Researcher: The target is a DUF2007 domain-containing protein from a candidate division KSB1 bacterium, possibly just one domain of it: MRQKQVVVGKFDNAFEAEIAKGHLAAAGIDASILKDDGGGMFPSLQQTAGVQLVVAETQEKEARAILQEKSILT

The starting nanobody, numbered sequentially along its chain, is: QVQLVESGGGSVQAGGSLRLSCAASGSISSLNAMAWFRQAPGKGREGVAVIQVRTYYRDAVKGRFTISQDNAKNTLYLQMNSLKPEDTAMYYCAADKSILFGRRYLSSRYYDYWGQGTQVTVSS

Co-folded model of the target and the binder:
């Protein structure tokens, strides 16, 4: 069943996003990393969003709380 | 939907002070990062100060500018002291729902919501 996804984190690079994804996975939250590449189709804005981490909308609140806690520690 | 409205801009002599306000309305409980940006004529939009969990400042304004937030009113402030002519710019309030990581806090490309700006002019 496909669920609506929301962006919960934005990162300078994929390595930082993978670390954050791992933290969410440890809490049982399935997250995906999206890169702002040619598939994003915003060439006039020169890759406006960077590297993004998305989760199902139903897990947004828990995911944001976990990521906010981890951003303090880093 | 989030709406941001800046106020408090104006003209001031060098060495003076101004306080900018940004009123956020709409779905503001989902906001995480808030920031001030500025853009002088012919230049790119540059980050000035950001508040997420901690505050973050562009080096050129450290010690002179203070970003703060009124929890009861969802209002963002920028207290600007010891103003210099090079601080002359259109100042914009910006916000984003996601958690921002790394050193890109001051990059305009990471913020989804923007006000229309308020002009600050500092004369020598």
């Amino acid at each position: 069943m496909r669920q609506k996804q929301v962006v919960v984190g934005k990162f300078d690079n994929a390595f930082e996003a993978e670390i954050a994804k791992g933290h969410l996975a440890a809490a049982g939250i399935d997250a995906s990393i999206l890169k702002d590449d040619g598939g994003g189709m915003f060439p006039s804005l020169q890759q406006t969003a960077g590297v993004q981490l998305v989760v199902a909308e139903t897990q947004e609140k828990e995911a944001r709380a976990i990521l906010q806690e981890k951003s303090i520690l880093t | 939907q989030v709406q941001l409205v800046e106020s408090g801009g104006g003209s001031v002599q060098a060495g003076g002070s101004l306080r900018l306000s940004c009123a956020a309305s709409g779905s503001i409980s989902s906001l995480n990062a808030m920031a001030w940006f500025r853009q002088a004529p012919g230049k790119g939009r540059e980050g000035v100060a950001v508040i997420q969990v901690r505050t973050y400042y562009r080096d050129a304004v450290k010690g002179r500018f203070t970003i703060s937030q009124d929890n009861a009113k969802n209002t963002l402030y920028l207290q600007m002291n010891s103003l210099k002519p090079e601080d002359t710019a259109m100042y914009y309030c910006a916000a984003d729902k996601s958690i921002l990581f790394g050193r890109r806090y001051l990059s305009s490309r990471y913020y989804d919501y923007w006000g229309q700006g308020t002009q600050v002019t500092v004369s020598s």

Modeller: Every structure and outcome here comes from computation, not from a measurement of binding.

Researcher: Is a variant with glycine in place of the binder's Arg54, in CDR2, and tyrosine in place of Leu100, in CDR3, likely to gain or lose affinity?

Modeller: It is predicted to lose affinity. Arg54 only grazes the target's Ser71 and Thr74, while Leu100 rests against the target's Lys10. The variant has no reliable pose, so I can't tell which substitution matters. The starting design stays.

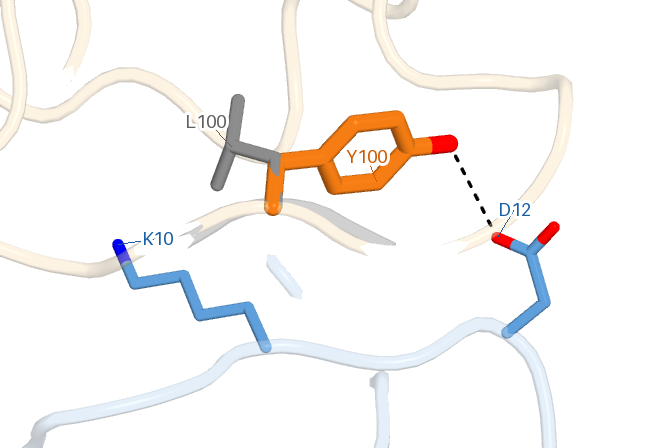
Tyrosine in place of Leu100 near the target's Lys10 and Asp12, with the old side chain gray, the new one orange and target residues blue. In every panel, a dashed line is a polar contact in that particular model; the description keeps to bonds found in a majority of the models.

Researcher: What does glycine in place of both Arg54 and CDR3's Ser98 do to binding?

Modeller: Predicted binding becomes weaker, again without a dependable pose. Ser98 lies along the target's strand from Val7 to Lys10. Glycine might loosen the loop there, but the substitution at 54, common to both variants, could equally be responsible.

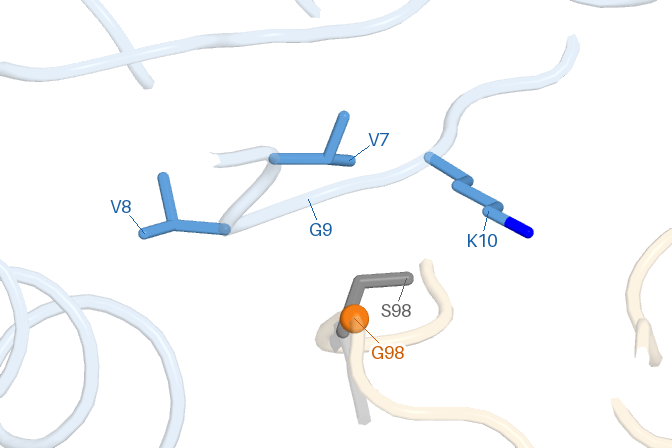
Glycine in place of Ser98, beside the target's Val7, Val8, Gly9 and Lys10.

Researcher: Does lysine in place of Asn32, in CDR1, with leucine in place of Gly102, in CDR3, make the association less stable?

Modeller: Yes, it is modelled as less stable. Asn32 brushes the target's Arg64 and Gln68, and Gly102 its Asp12 and Glu16. Lysine may be repelled by Arg64, or leucine may suit the acidic patch poorly, but the pose is too uncertain to say.

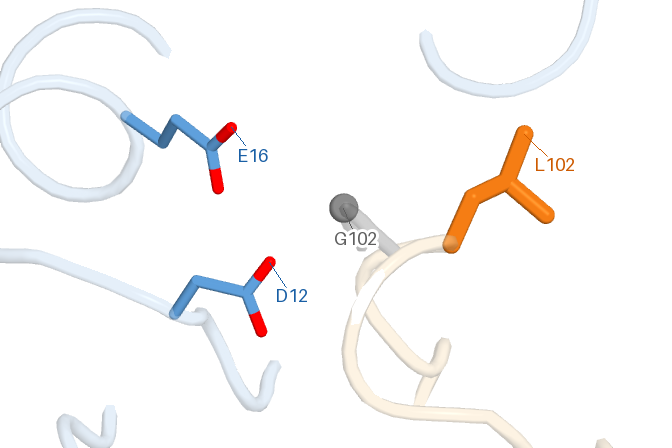
Leucine in place of Gly102 near the target's Asp12 and Glu16, with the variant overlaid on the earlier design's pose.

Researcher: Does leucine in place of CDR2's Val53, with tyrosine in place of Leu100, make a better binder?

Modeller: No, the prediction is for a worse one. Val53 sits against the target's Ile72 and Leu100 against its Lys10. Both replacements are larger and might crowd these contacts, though no trustworthy pose emerges to show it.

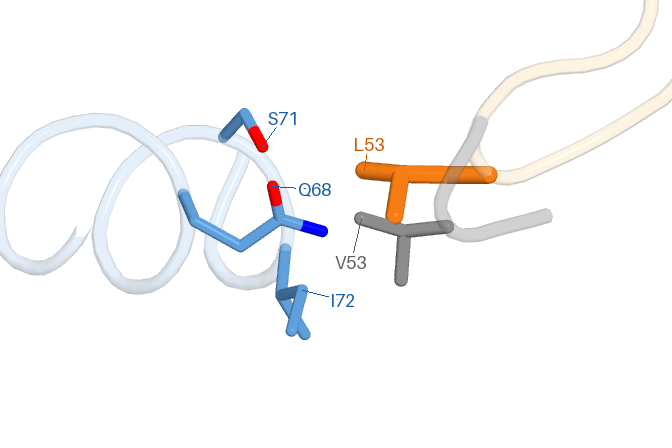
Leucine in place of Val53, by the target's Gln68, Ser71 and Ile72.

Researcher: In CDR3, do valine in place of Ile99, leucine in place of Arg104 and phenylalanine in place of Tyr110 push affinity up or down?

Modeller: Up, by the prediction. Like isoleucine, Val99 pairs its backbone with the target's Val8 and Lys10 and leans on the helix at Leu67 and Gln68. Leu104 gives up arginine's salt bridge with the target's Asp12 but covers its Lys10, Phe11 and Asp12. Phe110 keeps the backbone hydrogen bond and packing with Lys10 and also reaches the target's Thr48 and Gly50. Broader nonpolar contact may outweigh the salt bridge, though no substitution is isolated. All three carry forward in the best design so far.

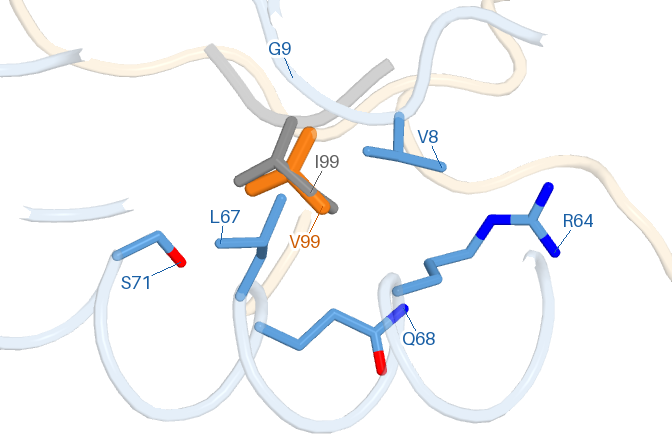
Valine in place of Ile99, among the target's Val8, Gly9, Arg64, Leu67 and Gln68.

Researcher: Would glycine in place of CDR3's Arg109, with tyrosine in place of Phe110, bind less well than that design?

Modeller: Yes, it is expected to bind less well. Arg109 touches the target's Gln47 and hydrogen-bonds to its Thr48 backbone, which glycine hardly reaches. Tyr110 makes only glancing contacts where phenylalanine holds the target's Lys10, Thr48 and Gly50. This stretch of CDR3 seems to lose its grip, so neither substitution stays.

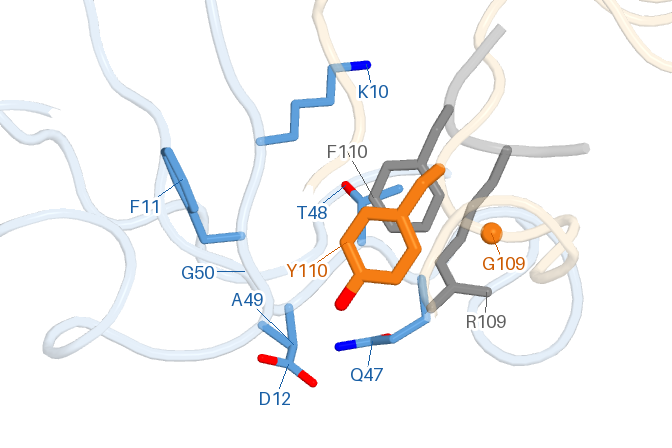
Glycine in place of Arg109 and tyrosine in place of Phe110, near the target's Lys10 and Gln47 to Gly50.

Researcher: Is serine in place of Asn32, with alanine in place of Ser98, likely to gain or lose affinity?

Modeller: A gain is predicted. Ser32 retains asparagine's hydrogen bond to the target's Gln68, with less packing, and Ala98 covers the same strand, Val7 to Lys10, as serine. The binder's Val99 now meets the target's Arg64, while the binder's Lys97 loses its backbone hydrogen bond there. Smaller side chains may allow a closer fit. Both join the best design so far.

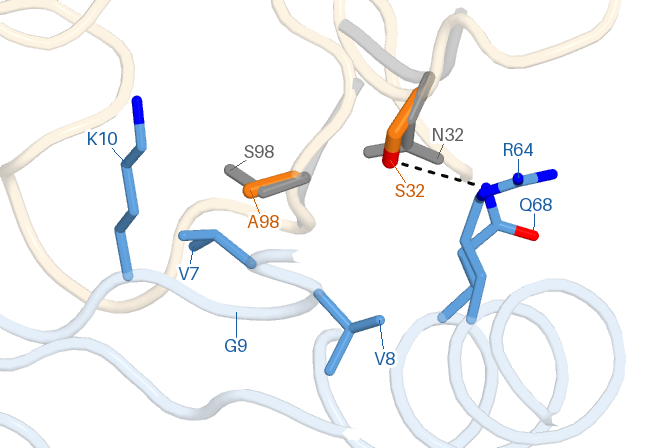
Serine in place of Asn32 and alanine in place of Ser98, with the target's Val7 to Lys10, Arg64 and Gln68.

Researcher: What happens to binding with valine in place of Asp96, threonine in place of Phe101 and tyrosine in place of Phe110, all in CDR3?

Modeller: Modelled binding becomes much weaker. Valine cannot make Asp96's salt bridge with the target's Lys10. Thr101 keeps the backbone pairing with Lys10 and touches the target's Phe11, but lacks the ring's reach to Leu67 and Ser71. Tyr110 still holds Lys10 and adds a hydrogen bond to the target's Ala49 backbone. The lost charge pair and ring are both plausible causes.

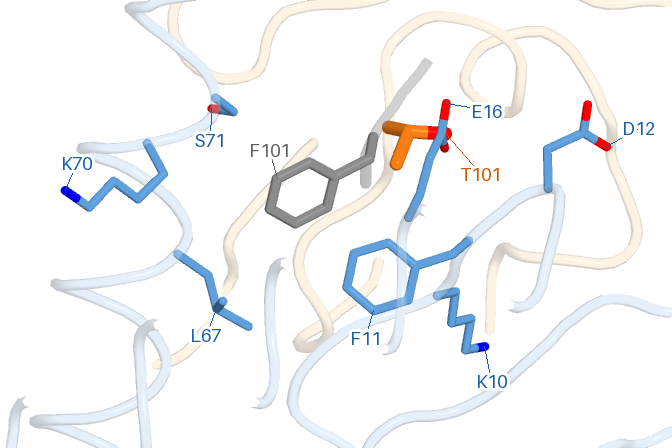
Threonine in place of Phe101, near the target's Lys10, Phe11, Leu67 and Ser71.

Researcher: Does arginine in place of Lys97, with serine in place of Arg103, both in CDR3, destabilize the association?

Modeller: No, computed stability is about the same. Lys97 just skims the target's Arg64. Arg97 gains a backbone hydrogen bond there and a salt bridge with the target's Glu60, but its positive charge near Arg64 may offset them. Arg103 has only a faint contact with the target's Asp12, and serine has none that persists. Neither is adopted.

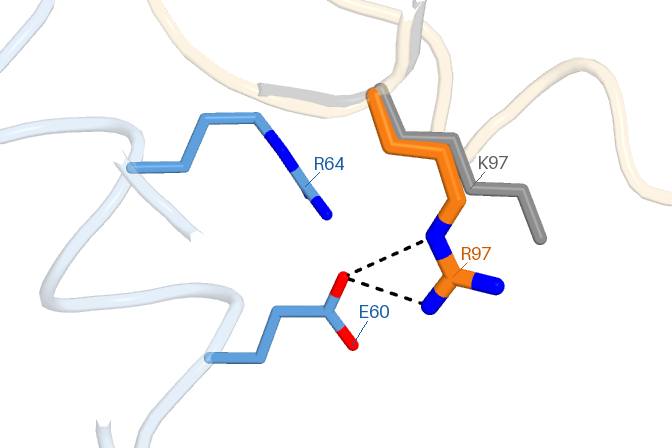
Arginine in place of Lys97, near the target's Glu60 and Arg64.

Researcher: Does tryptophan in place of CDR2's Tyr56, with histidine in place of Phe101, improve the binder?

Modeller: No, it is predicted to be far worse. Neither residue at 56 makes lasting target contact. His101 keeps the backbone pairing and touches the target's Lys10, Phe11 and Ser71, but loses Leu67, and the binder's Val99 slips off the target's Arg64. I suspect the smaller, more polar ring fits poorly between Phe11 and Leu67.

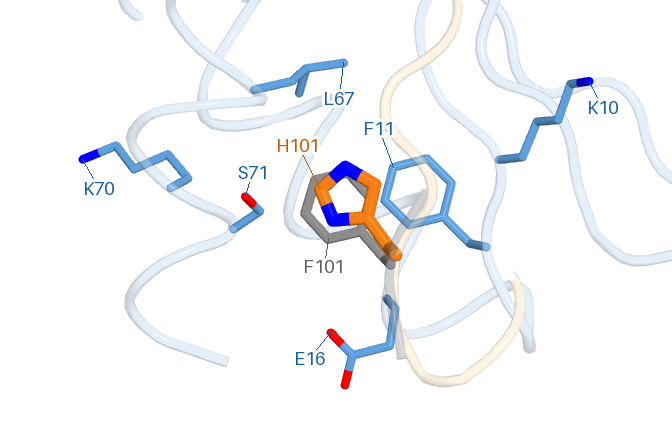
Histidine in place of Phe101, by the target's Lys10, Phe11, Leu67 and Ser71.

Researcher: Which way does affinity move with isoleucine in place of Val99 and serine in place of Arg103?

Modeller: Sharply down, in the prediction. Ile99 keeps the strand pairing and the target's Leu67 and Gln68, but loses its Arg64. The binder's Ser32 and Arg109 drop their hydrogen bonds to the target's Gln68 and Thr48, although Lys97 regains its bond to Arg64. Either residue at 103 only grazes the target's Asp12, so I suspect isoleucine's extra carbon of shifting the fit.

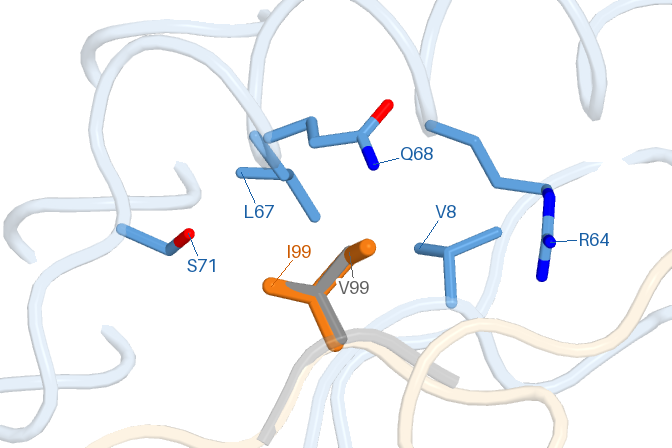
Isoleucine in place of Val99, among the target's Val8, Arg64, Leu67 and Gln68.

Researcher: Would threonine in place of Ala98, asparagine in place of Leu100 and tyrosine in place of Phe101 bind less well than the best design so far?

Modeller: Yes, predicted binding is much poorer, with no credible pose. The original residues line the target's strand from Val7 to Phe11, with Phe101 also reaching its helix. Making all three more polar may spoil that largely nonpolar fit, but I can't separate their effects.

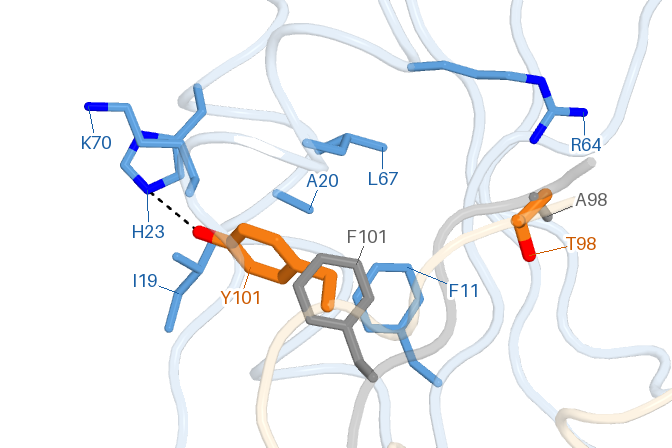
Threonine in place of Ala98 and tyrosine in place of Phe101, with the target's Phe11, Ala20, Arg64 and Leu67.

Researcher: Should histidine in place of CDR2's Gln52, with threonine in place of both Tyr56 and Arg109, gain or lose affinity?

Modeller: It is expected to lose affinity. Position 52 stays at the fringe of the target's Ser71, and 56 remains out of steady contact. Thr109 loses arginine's packing and hydrogen bond with the target's Thr48, perhaps because it is too short. The binder's Arg54 gains a bond to the target's Ile72 backbone, but Ser32 and Val99 lose their holds on the target's Gln68 and Arg64.

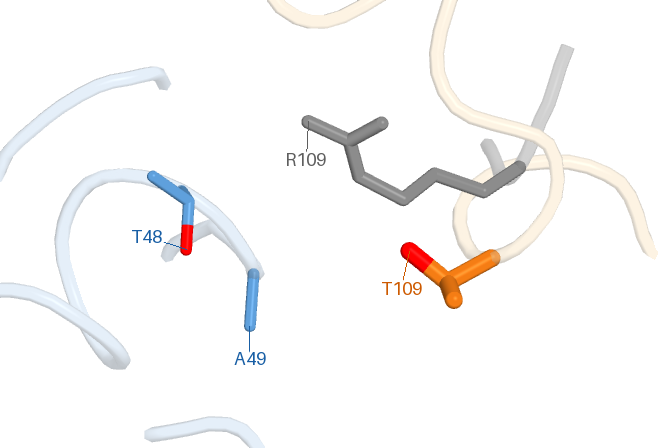
Threonine in place of Arg109, beside the target's Thr48 and Ala49.

Researcher: How does binding respond to tyrosine in place of Gln52 and serine in place of Val99?

Modeller: Computed binding becomes far weaker, and the pose is unreliable. Gln52 scarcely meets the target's Ser71, whereas Val99 pairs with its strand and nestles against Arg64, Leu67 and Gln68. Serine is less hydrophobic and less inclined to form strands, making it the likelier cause, though tyrosine could contribute.

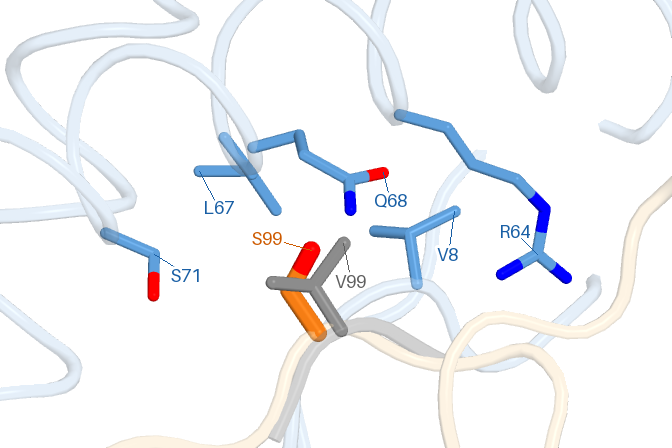
Serine in place of Val99, near the target's Val8, Arg64, Leu67 and Gln68.

Researcher: Do serine in place of Ala98 and isoleucine in place of Val99 make the association less stable?

Modeller: Yes, much less stable in the model. Ser98 covers the same strand as alanine, but Ile99 again loses the target's Arg64, and the binder's Ser32 its bond to Gln68. The binder's Leu104 also leaves the target's Asp12, while Asp96, Lys97 and Phe110 gain contacts. The repeated pattern suggests that valine fits this design better than isoleucine.

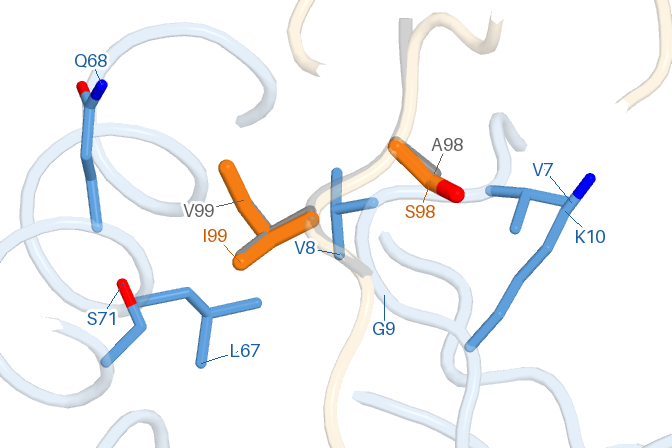
Serine in place of Ala98 and isoleucine in place of Val99, along the target's Val7 to Lys10, Leu67 and Gln68.

Researcher: Does serine in place of Arg103, with arginine in place of CDR3's Ser107, make a better binder?

Modeller: Yes, according to the prediction. Ser107 has no stable target contact, whereas the longer arginine hydrogen-bonds to the target's Thr48 backbone. Position 103 goes from grazing the target's Asp12 to a backbone hydrogen bond with it. The binder's Ser32, Tyr56 and Leu100 gain contacts with the target's Arg64, Leu73 and Ser71 respectively, while Val53 leaves Ile72. Earlier variants with Ser103 show no gain, which points to Arg107 or the combination. Both enter the best design so far.

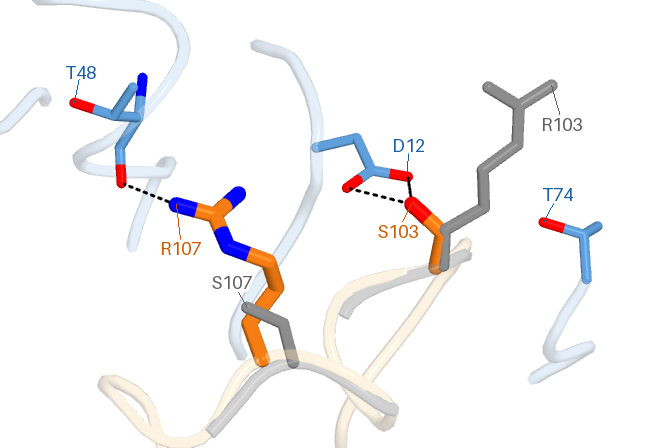
Serine in place of Arg103 and arginine in place of Ser107, with the target's Asp12, Thr48 and Thr74.

Researcher: Do methionine in place of CDR1's Ser30 and tyrosine in place of Phe101 push affinity up or down?

Modeller: Down, and by a large predicted margin. Met30 keeps the backbone hydrogen bond to the target's Arg64 and adds packing there and at Glu60. Tyr101 hydrogen-bonds to the target's Leu67 backbone but loses phenylalanine's packing against Leu67 and Lys70. The binder's Gln52 and Leu100 lose their bonds to the target's Ser71, and Val99 its contact with Arg64. The added hydroxyl may push the ring out of position, though methionine isn't ruled out.

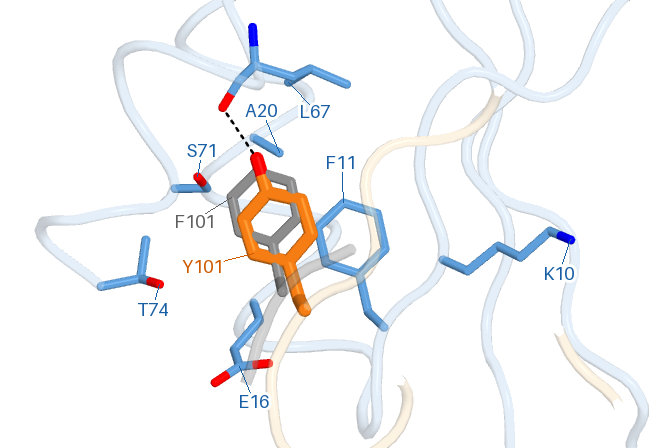
Tyrosine in place of Phe101, among the target's Lys10, Phe11, Leu67 and Ser71.

Researcher: Which design is best overall, and what does this target want?

Modeller: The best carries Ser32, Ala98, Val99, Ser103, Leu104, Arg107 and Phe110. It has a confidently modelled interface and is predicted to bind far better than the start: QVQLVESGGGSVQAGGSLRLSCAASGSISSLSAMAWFRQAPGKGREGVAVIQVRTYYRDAVKGRFTISQDNAKNTLYLQMNSLKPEDTAMYYCAADKAVLFGSLYLRSRFYDYWGQGTQVTVSS

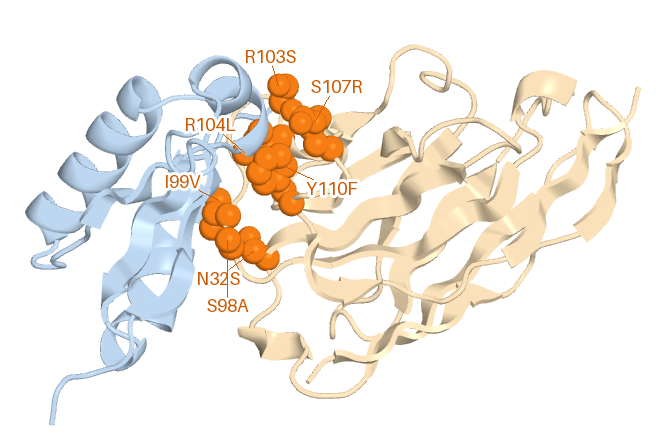
The whole final complex, with the target pale blue, the binder pale orange and side chains that differ from the start as orange spheres.

Modeller: The predictions favor a CDR3 that pairs its backbone with the target's Val8 and Lys10 through positions 99 and 101. They favor small alanine at 98, compact valine at 99 against the helix, and phenylalanine at 101 between the target's Phe11 and Leu67. Around the target's Lys10, the binder does best with acidic Asp96 and nonpolar Leu100, Leu104 and Phe110. Long arginines at 107 and 109 reach the target's Thr48 backbone, and a small serine at 32 bonds to its Gln68.

Since the substitutions come in groups, these preferences are inferences. The predictions argue against polar replacements at 101, isoleucine or serine at 99, short side chains at 109, tyrosine at 100 or 110, and glycine at 54.